# Fitting a nanobody to a mixed polar and hydrophobic site on a phage protein

This site on a phage protein sets acidic and basic side chains beside aromatic and aliphatic ones, across helices, strands and loops. A nanobody has to cover the greasy surface without stranding the polar groups. All structures and binding outcomes here are computational predictions, not assay results.

Target: MTSAIKISEKDKVFQIATEAGWVERTGMQVTIDEIGFAIYPERTLTQVFLHVNEISSGASLLNYPINLIDFLDVTTRNTAIEFYKDKVIPLIQKKIEANGLDKFRKEVEKAKSYMLEKYGERPKIKDFEEELK

Starting nanobody: QVQLVESGGGLVQAGGSLRLSCAASGFFLSFWAMYWYRQAPGKEREWVAAIDGFDGSTEYADSVKGRFTISRDNAKNTVYLQMNSLKPEDTAVYYCYVFLRRGYWGQGTQVTVSA

Backbone model:
């Protein structure tokens, strides 16, 4: 049985937890086994990173460094989706599968409790797509 | 106020071991992915190891698999890189990295492996 994977049609606004509290980011939502993940880029002086956070907790899952040569062909939303399917989503699936979905969900609940304790309640986020209508 | 300070580098003979430390301040390590990178003279900074923020699972670059181990101690707010079976090609400045509201790098610690 393969994992159920859903990729959002449009970029969405997410809140992630940081040392400065809750911060908004714009990126792509990917849902795997009913768990939401935000994928969003960051450019540094030397590299491009794709950052993945688990949406319900806002916690960081992984930070994928992009090889510039591999990224040269990523010029549209469709090529970005194909890159994510090829390079990033399998890494997320590997992390879920490493200890099993049930244990992963328990870690998500721990992360939610931790983020609430350390940073307070996450401010409500409006649906970005609704704001464009 | 986020700071990452690497230590534990030095000169070591091929086949030897070193343990690097990355002391973090200005945030708590729990539930944040942490990374080790390295940069050899004349080369781009390259990824070495990662420890994720959820269940602490680890990943390694192919060139170091089986020789290096990343770990962390949340009570000390410190990430470690245990480097075994060191080779001259492991010679580099080693950096720790975290992404919070932005990316933060440490100042680096030099590792030199002599033949």
């Amino acid at each position: 049985m393969t994992s159920a994977i859903k990729i959002s049609e449009k970029d969405k606004v997410f809140q992630i937890a940081t040392e400065a509290g809750w911060v908004e980011r714009t990126g792509m939502q990917v849902t795997i086994d009913e768990i939401g993940f935000a994928i969003y880029p960051e450019r540094t002086l030397t590299q491009v990173f794709l950052h993945v956070n688990e949406i319900s907790s806002g916690a960081s899952l992984l930070n994928y460094p992009i090889n510039l040569i591999d990224f040269l062909d990523v010029t549209t939303r469709n090529t970005a989706i194909e890159f994510y399917k090829d390079k990033v989503i399998p890494l997320i699936q590997k992390k879920i599968e490493a200890n099993g979905l049930d244990k992963f969900r328990k870690e998500v609940e721990k992360a939610k409790s931790y983020m609430l304790e350390k940073y307070g309640e996450r401010p409500k986020i409006k649906d970005f797509e609704e704001e464009l209508k | 106020q986020v700071q990452l300070v690497e230590s534990g580098g030095g000169l070591v003979q091929a086949g030897g071991s070193l343990r690097l430390s990355c002391a973090a301040s200005g945030f708590f390590l729990s539930f944040w992915a942490m990374y080790w990178y390295r940069q050899a003279p004349g080369k781009e900074r390259e990824w070495v190891a990662a420890i994720d923020g959820f269940d602490g699972s680890t990943e390694y670059a192919d060139s170091v698999k089986g020789r290096f181990t990343i770990s962390r101690d949340n009570a000390k707010n410190t990430v470690y890189l245990q480097m075994n079976s060191l080779k001259p090609e492991d010679t580099a400045v080693y950096y720790c990295y975290v992404f919070l509201r932005r990316g933060y790098w440490g100042q680096g610690t030099q590792v030199t492996v002599s033949a």

Numbering runs sequentially along each chain, not by an antibody scheme. Each step edits the parent sequence, meaning the best design so far.

## Step 1

The edit is S to H at position 30, in CDR1, where serine rests against target Y114. For this binder, it is predicted to help binding greatly, and the variant becomes the parent sequence.

H30 makes no steady contact, so the benefit is probably indirect. Binder F28 takes over at Y114, W32 hydrogen-bonds to the backbone of target A17, and R101 reaches target V23. Binder F31 leaves target K110, and R101 loses its salt bridge to target E19.

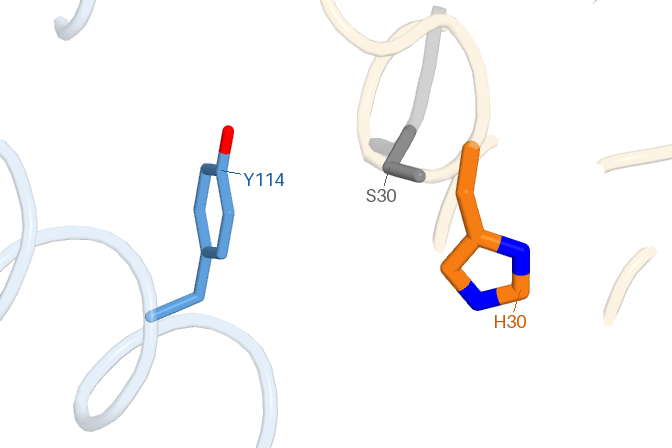
S to H at position 30 near Y114, with the old side chain gray, the new one orange and the target blue. These views use one predicted model apiece and draw its polar contacts as dashes; the text follows the consensus of the predictions, so the two can differ.

## Step 2

G to Y at position 26 comes with Y to S at position 35, both in CDR1. G26 grazes target E19, while Y35 lies against target N63 and hydrogen-bonds to its backbone.

Against the target, the pair makes for a far worse predicted binder, with no reliable placement. Serine may be too short to reach N63, but either edit could be responsible.

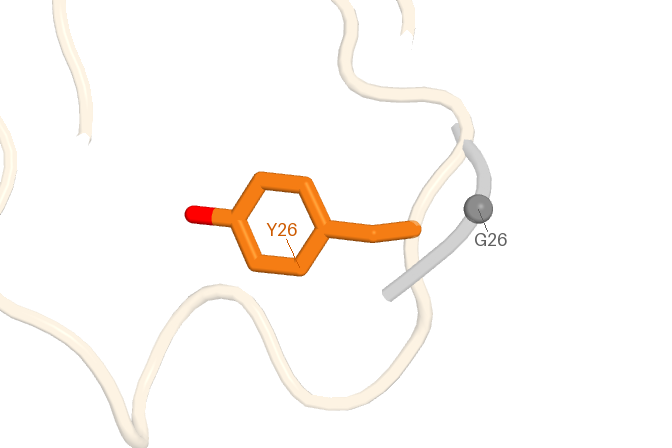
G to Y at position 26, overlaid on the parent's pose, with no target residue close enough to draw.

## Step 3

Next is F to L at position 54, in CDR2. The ring sits among target E54, A59, L61, F104, E107 and V108. This variant is predicted to be the weaker binder.

Leucine keeps these neighbors except E107, which binder D55 now touches. Binder F31 gains target S60 and K110, while R101 leaves V23. Leucine probably fills this largely hydrophobic pocket less well than a flat ring.

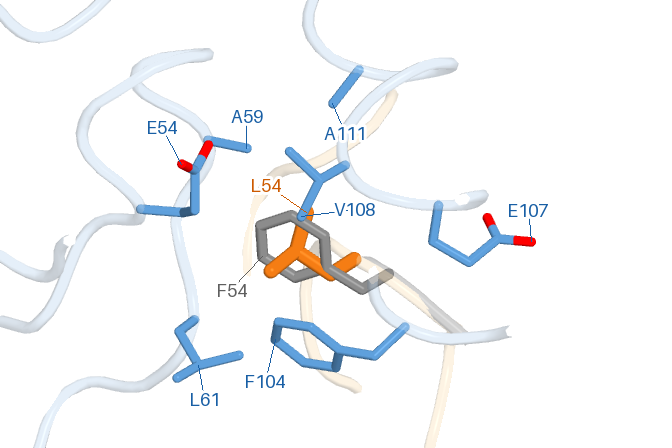
F to L at position 54, among target E54, A59, L61, F104, E107 and V108.

## Step 4

Y to M at position 35 is paired with F to L at position 99. Y35 holds target N63, and F99, in CDR3, lies on target Y40, E42 and H51.

Scoring suggests much poorer binding, and the pose is uncertain. Two rings and a hydroxyl disappear together, so the cost can't be apportioned.

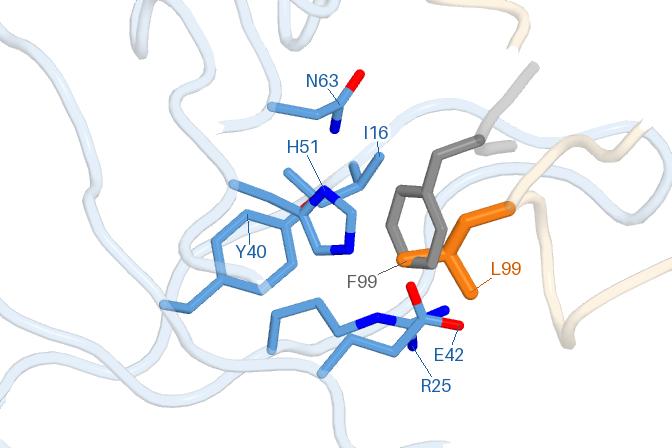
F to L at position 99, near target Y40, E42 and H51.

## Step 5

Here the edits are W to F at position 32 and Y to I at position 97. W32 touches target A17, T18, S60 and M115, hydrogen-bonding to the A17 backbone. Y97 leans on target F49.

Predicted affinity comes out far behind the parent's, without a dependable pose. Phenylalanine lacks the indole NH and isoleucine lacks a ring, and either loss could matter.

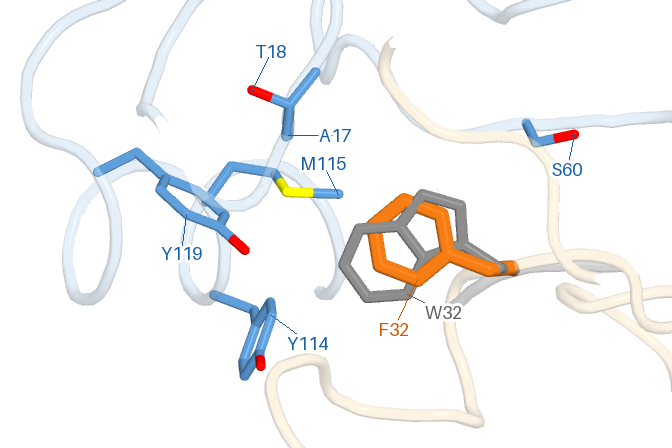
W to F at position 32, near target A17, T18, S60 and M115.

## Step 6

A to T at position 33 accompanies Y to V at position 97. A33 only brushes target S60 through N63, and Y97 meets target F49.

The pair sharply weakens predicted binding and leaves the placement unresolved. Threonine might crowd the strand, or valine might fall short of F49.

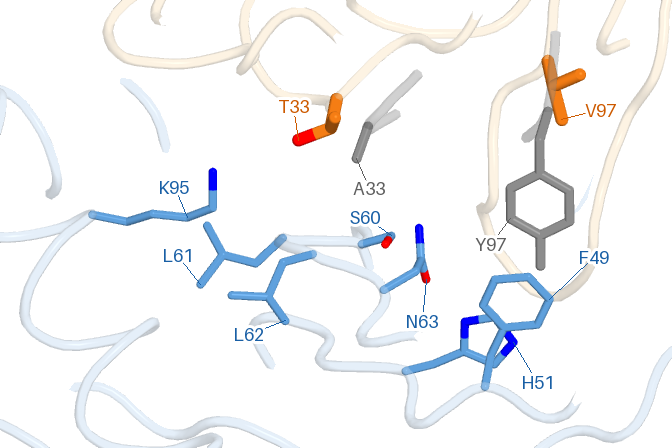
A to T at position 33 and Y to V at position 97, near target S60 through N63 and F49.

## Step 7

Y to G at position 35 removes the side chain that hydrogen-bonds to the backbone of target N63. For this binder, the edit is expected to hinder binding severely, and no trustworthy pose emerges.

This edit isolates Y35. Its ring, its hydrogen bond or both appear important, though glycine may also loosen the binder's own strand.

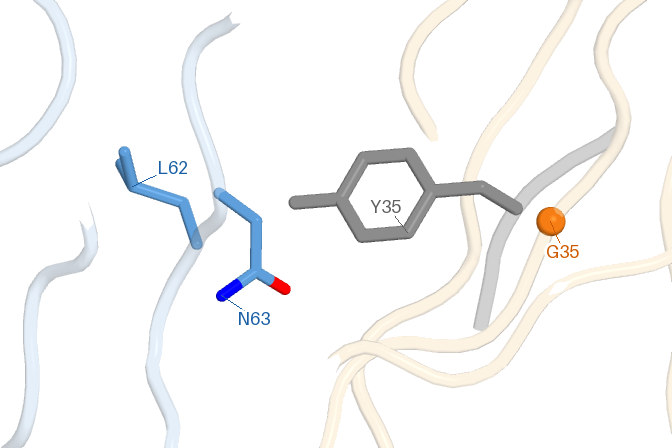
Y to G at position 35, overlaid on the parent's pose beside target L62 and N63.

## Step 8

F to Y at position 27 joins F to V at position 54. F27 skims target E19, and F54 occupies the pocket around target L61, F104 and V108.

Together they make for a much worse predicted binder of uncertain orientation. Valine underfilling the pocket would fit step 3, but Y27 may contribute.

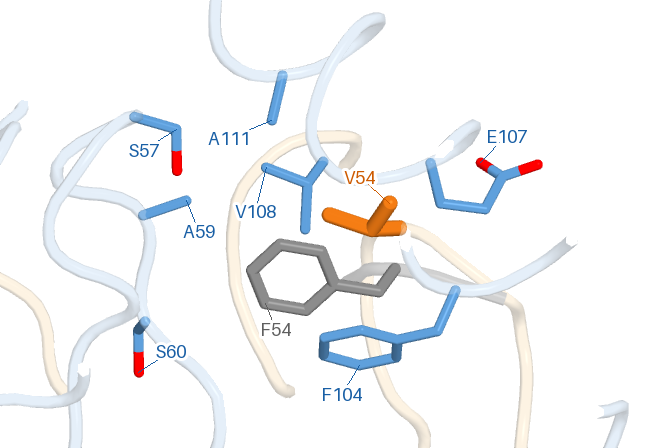
F to V at position 54, overlaid on the parent's pose near target A59, F104, E107 and V108.

## Step 9

The edits are Y to L at position 97 and Y to S at position 104. Y97 contacts target F49, while Y104 touches and hydrogen-bonds to target E19.

This variant is modelled as the weaker binder by far, with no convincing pose. Shortening both CDR3 residues plausibly costs support at two separate patches.

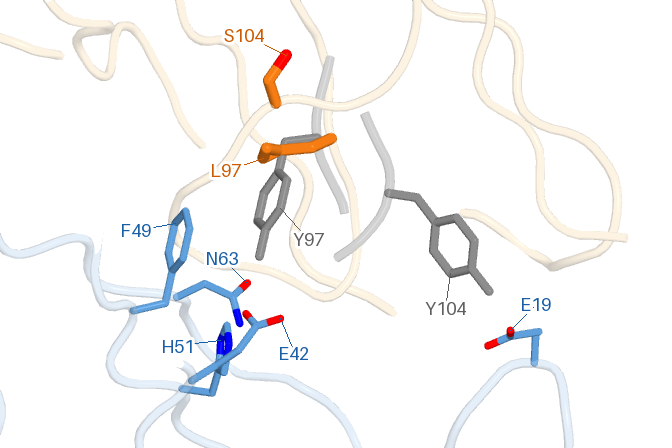
Y to L at position 97 and Y to S at position 104, overlaid on the parent's pose near target F49 and E19.

## Step 10

Y to A at position 35 comes with L to N at position 100. The old residues contact target N63 and E19, respectively.

Scoring suggests far poorer binding, and the complex can't be placed reliably. Given step 7, losing Y35 could be enough, which leaves asparagine's effect unknown.

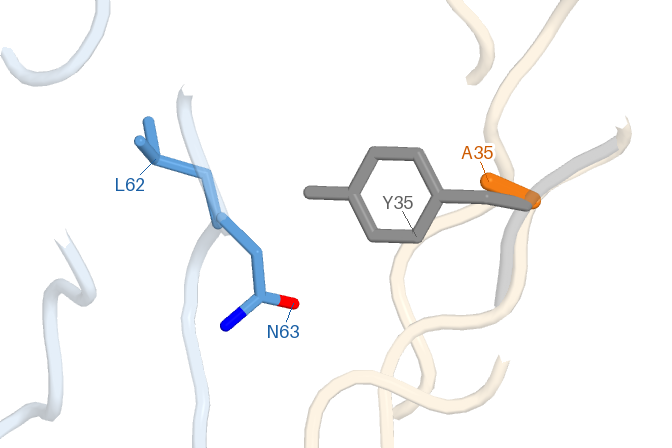
Y to A at position 35, overlaid on the parent's pose beside target L62 and N63.

## Step 11

Y to W at position 35 is combined with G to R at position 103. Y35 bonds to target N63, and G103 lies at the fringe of target E42.

Computed affinity comes out well behind, and the geometry is doubtful. Tryptophan can't reproduce tyrosine's hydroxyl position, and arginine may not fit where glycine does. Neither explanation is tested alone.

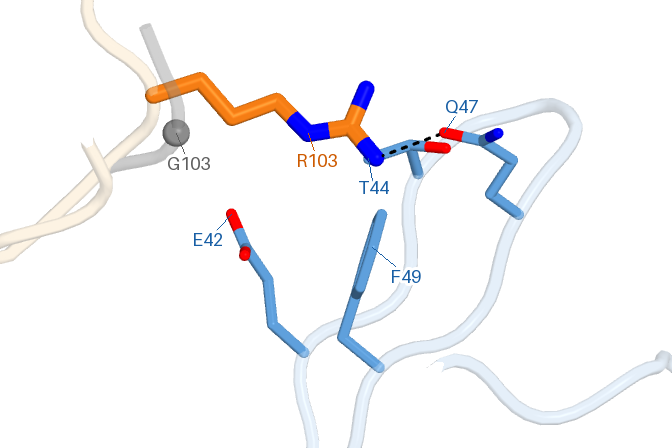
G to R at position 103, near target E42, T44, Q47 and F49.

## Step 12

This step makes Y to L at position 35 and Y to F at position 97, changing the partners of target N63 and F49.

The pair greatly weakens predicted binding, with no settled pose. F97 keeps a ring, so suspicion falls on position 35, although Y97's hydroxyl could matter too.

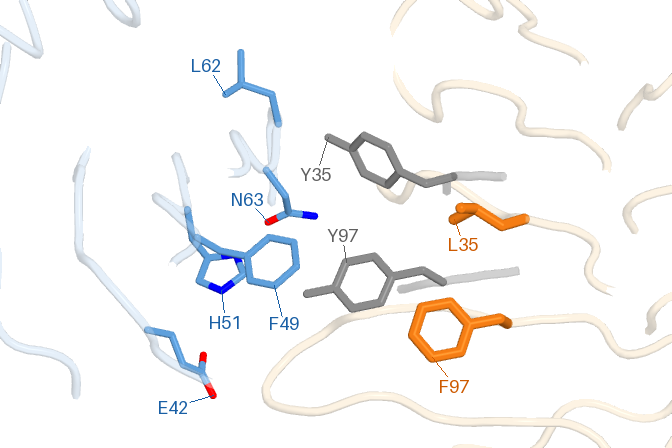
Y to L at position 35 and Y to F at position 97, near target N63 and F49.

## Step 13

D to V at position 52 goes with L to K at position 100. D52 forms a salt bridge with target K95, and L100 touches target E19. For this binder, the combination is predicted to hinder binding.

V52 still touches K95 but can't pair with its charge. K100 contacts T18 and E19 without a salt bridge. Elsewhere, binder F31 regains K110, but W32 loses T18 and its A17 hydrogen bond, and F54 loses F104. The missing charge pair is one plausible cause among several.

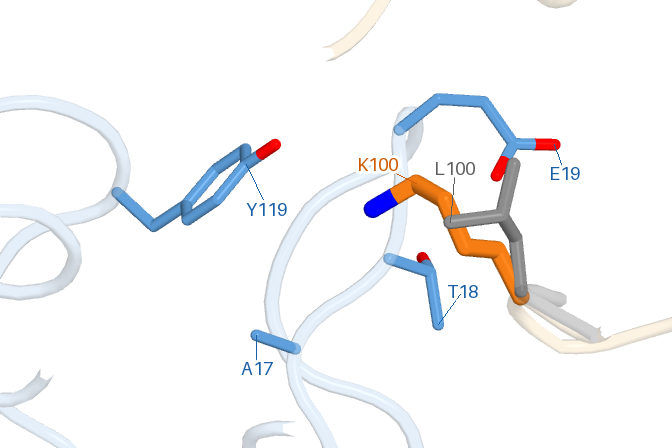
L to K at position 100, near target A17, T18, E19 and Y119.

## Step 14

R to K at position 101 accompanies Y to H at position 104. R101 touches target T18 and V23, and its backbone hydrogen-bonds to target E19 and R25. Y104 also bonds to E19.

The edits make for a far worse predicted binder, lacking a credible pose. Lysine retains the charge and backbone groups, so histidine's shorter reach is a reasonable but unproven suspect.

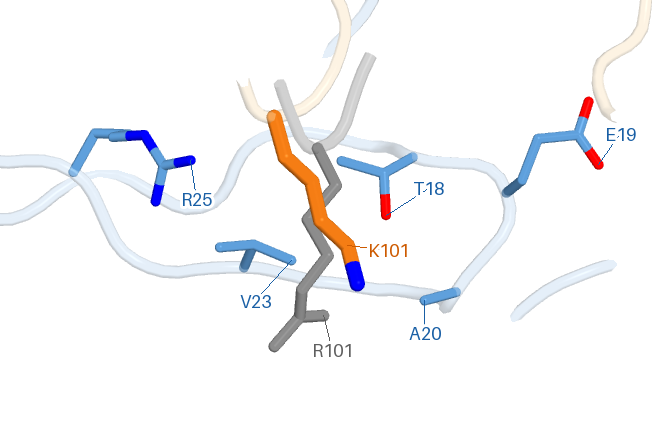
R to K at position 101, near target T18, E19, V23 and R25.

## Step 15

G to D at position 26 is paired with F to Y at position 99. G26 grazes target E19, and F99 covers target Y40, E42 and H51. The variant is predicted to be the stronger binder and becomes the parent sequence.

Y99 keeps the ring contacts and adds a hydrogen bond to target R25. D26 remains peripheral, and binder D55 picks up target K103. The new hydroxyl is the likeliest explanation, though it isn't tested alone.

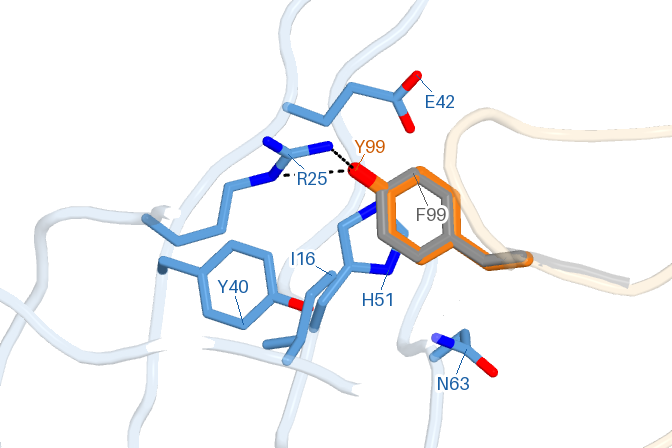
F to Y at position 99, near target R25, Y40, E42 and H51.

## Step 16

F to Y at position 54 adds a hydroxyl to the ring nestled among target A59, L61, F104 and V108. Scoring suggests much poorer binding, with the pose in doubt.

The pocket probably has no room or partner for that hydroxyl. Since leucine also does worse, it seems selective for both shape and polarity.

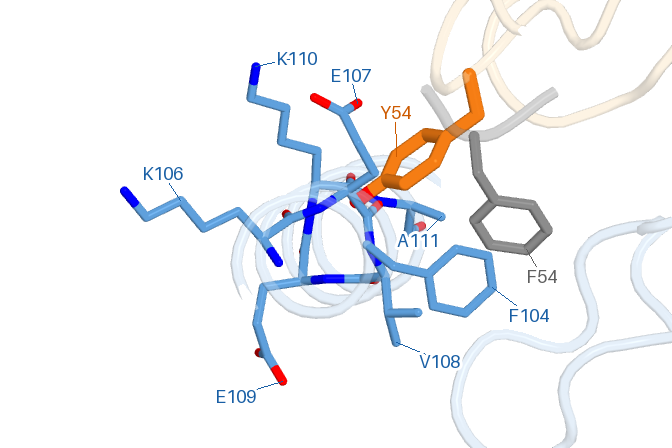
F to Y at position 54, overlaid on the parent's pose near target F104, E107 and V108.

## Step 17

The edit is D to G at position 55, in CDR2. D55 hydrogen-bonds to target N99 and touches target K103.

Predicted affinity comes out far behind, and no reliable arrangement is found. Losing the carboxylate likely removes a polar anchor, and glycine may also loosen the loop carrying F54.

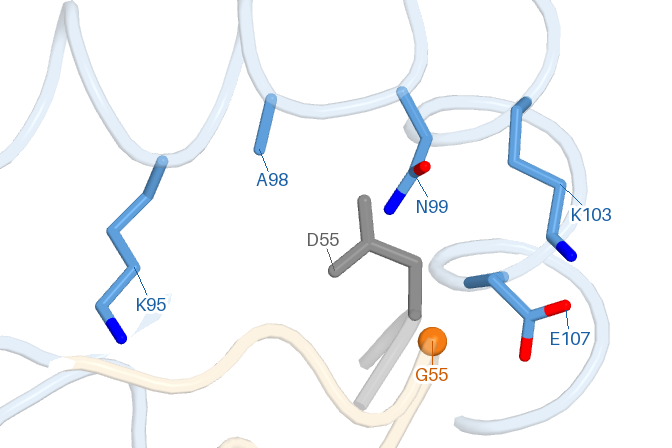
D to G at position 55, overlaid on the parent's pose near target N99 and K103.

## Step 18

H to R at position 30 comes with R to S at position 101. H30 just brushes target E107. In this parent, R101 touches target T18, salt-bridges to E19 and hydrogen-bonds through its backbone to E19 and R25. The pair strengthens predicted binding, and both edits are kept.

R30 forms a salt bridge with E107, despite the like charge of target K110 nearby. S101 keeps T18 and the backbone bonds, and hydrogen-bonds to E19. Binder W32 gains target Y114 and S57 bonds to target K95, while D52 and E59 lose some packing against K95 and K94. The new charge pair may drive the gain, but the edits aren't separated.

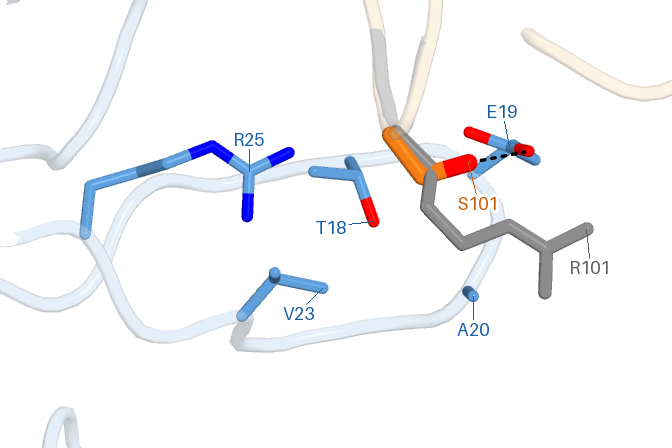
R to S at position 101, near target T18, E19, V23 and R25.

## What this target wants

The best design comes from step 18 and carries D26, R30, Y99 and S101. It is predicted to bind far better than the start, with a confidently modelled interface.

Final nanobody: QVQLVESGGGLVQAGGSLRLSCAASDFFLRFWAMYWYRQAPGKEREWVAAIDGFDGSTEYADSVKGRFTISRDNAKNTVYLQMNSLKPEDTAVYYCYVYLSRGYWGQGTQVTVSA

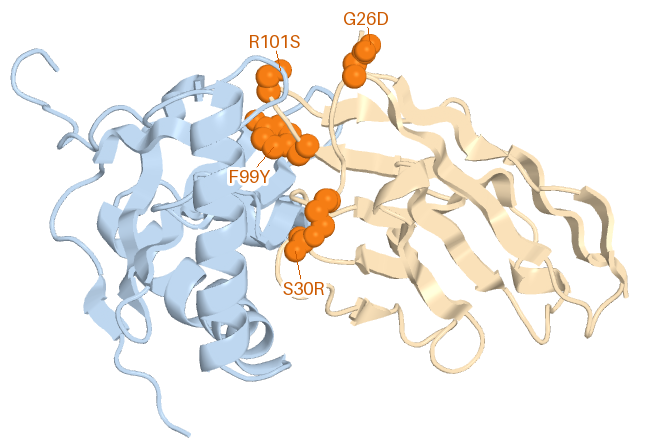
The final complex, with the target pale blue, the binder pale orange and side chains that differ from the start as orange spheres.

The predictions favor phenylalanine at binder position 54 in the hydrophobic pocket, tyrosine at 35 against target N63, and aspartate at 55 beside target N99. Single edits support each of these.

Paired edits give softer evidence for W32 at target A17, Y97 at F49, Y104 at E19, and Y99 reaching R25. They also favor opposite charges, with binder D52 facing target K95 and R30 facing E107. Position 101 appears to work largely through its backbone, so serine can serve.

Avoid shrinking the interface aromatics, stripping the CDR2 carboxylates or adding a hydroxyl at 54. In these models, extra polarity looks useful where the target offers a partner for it.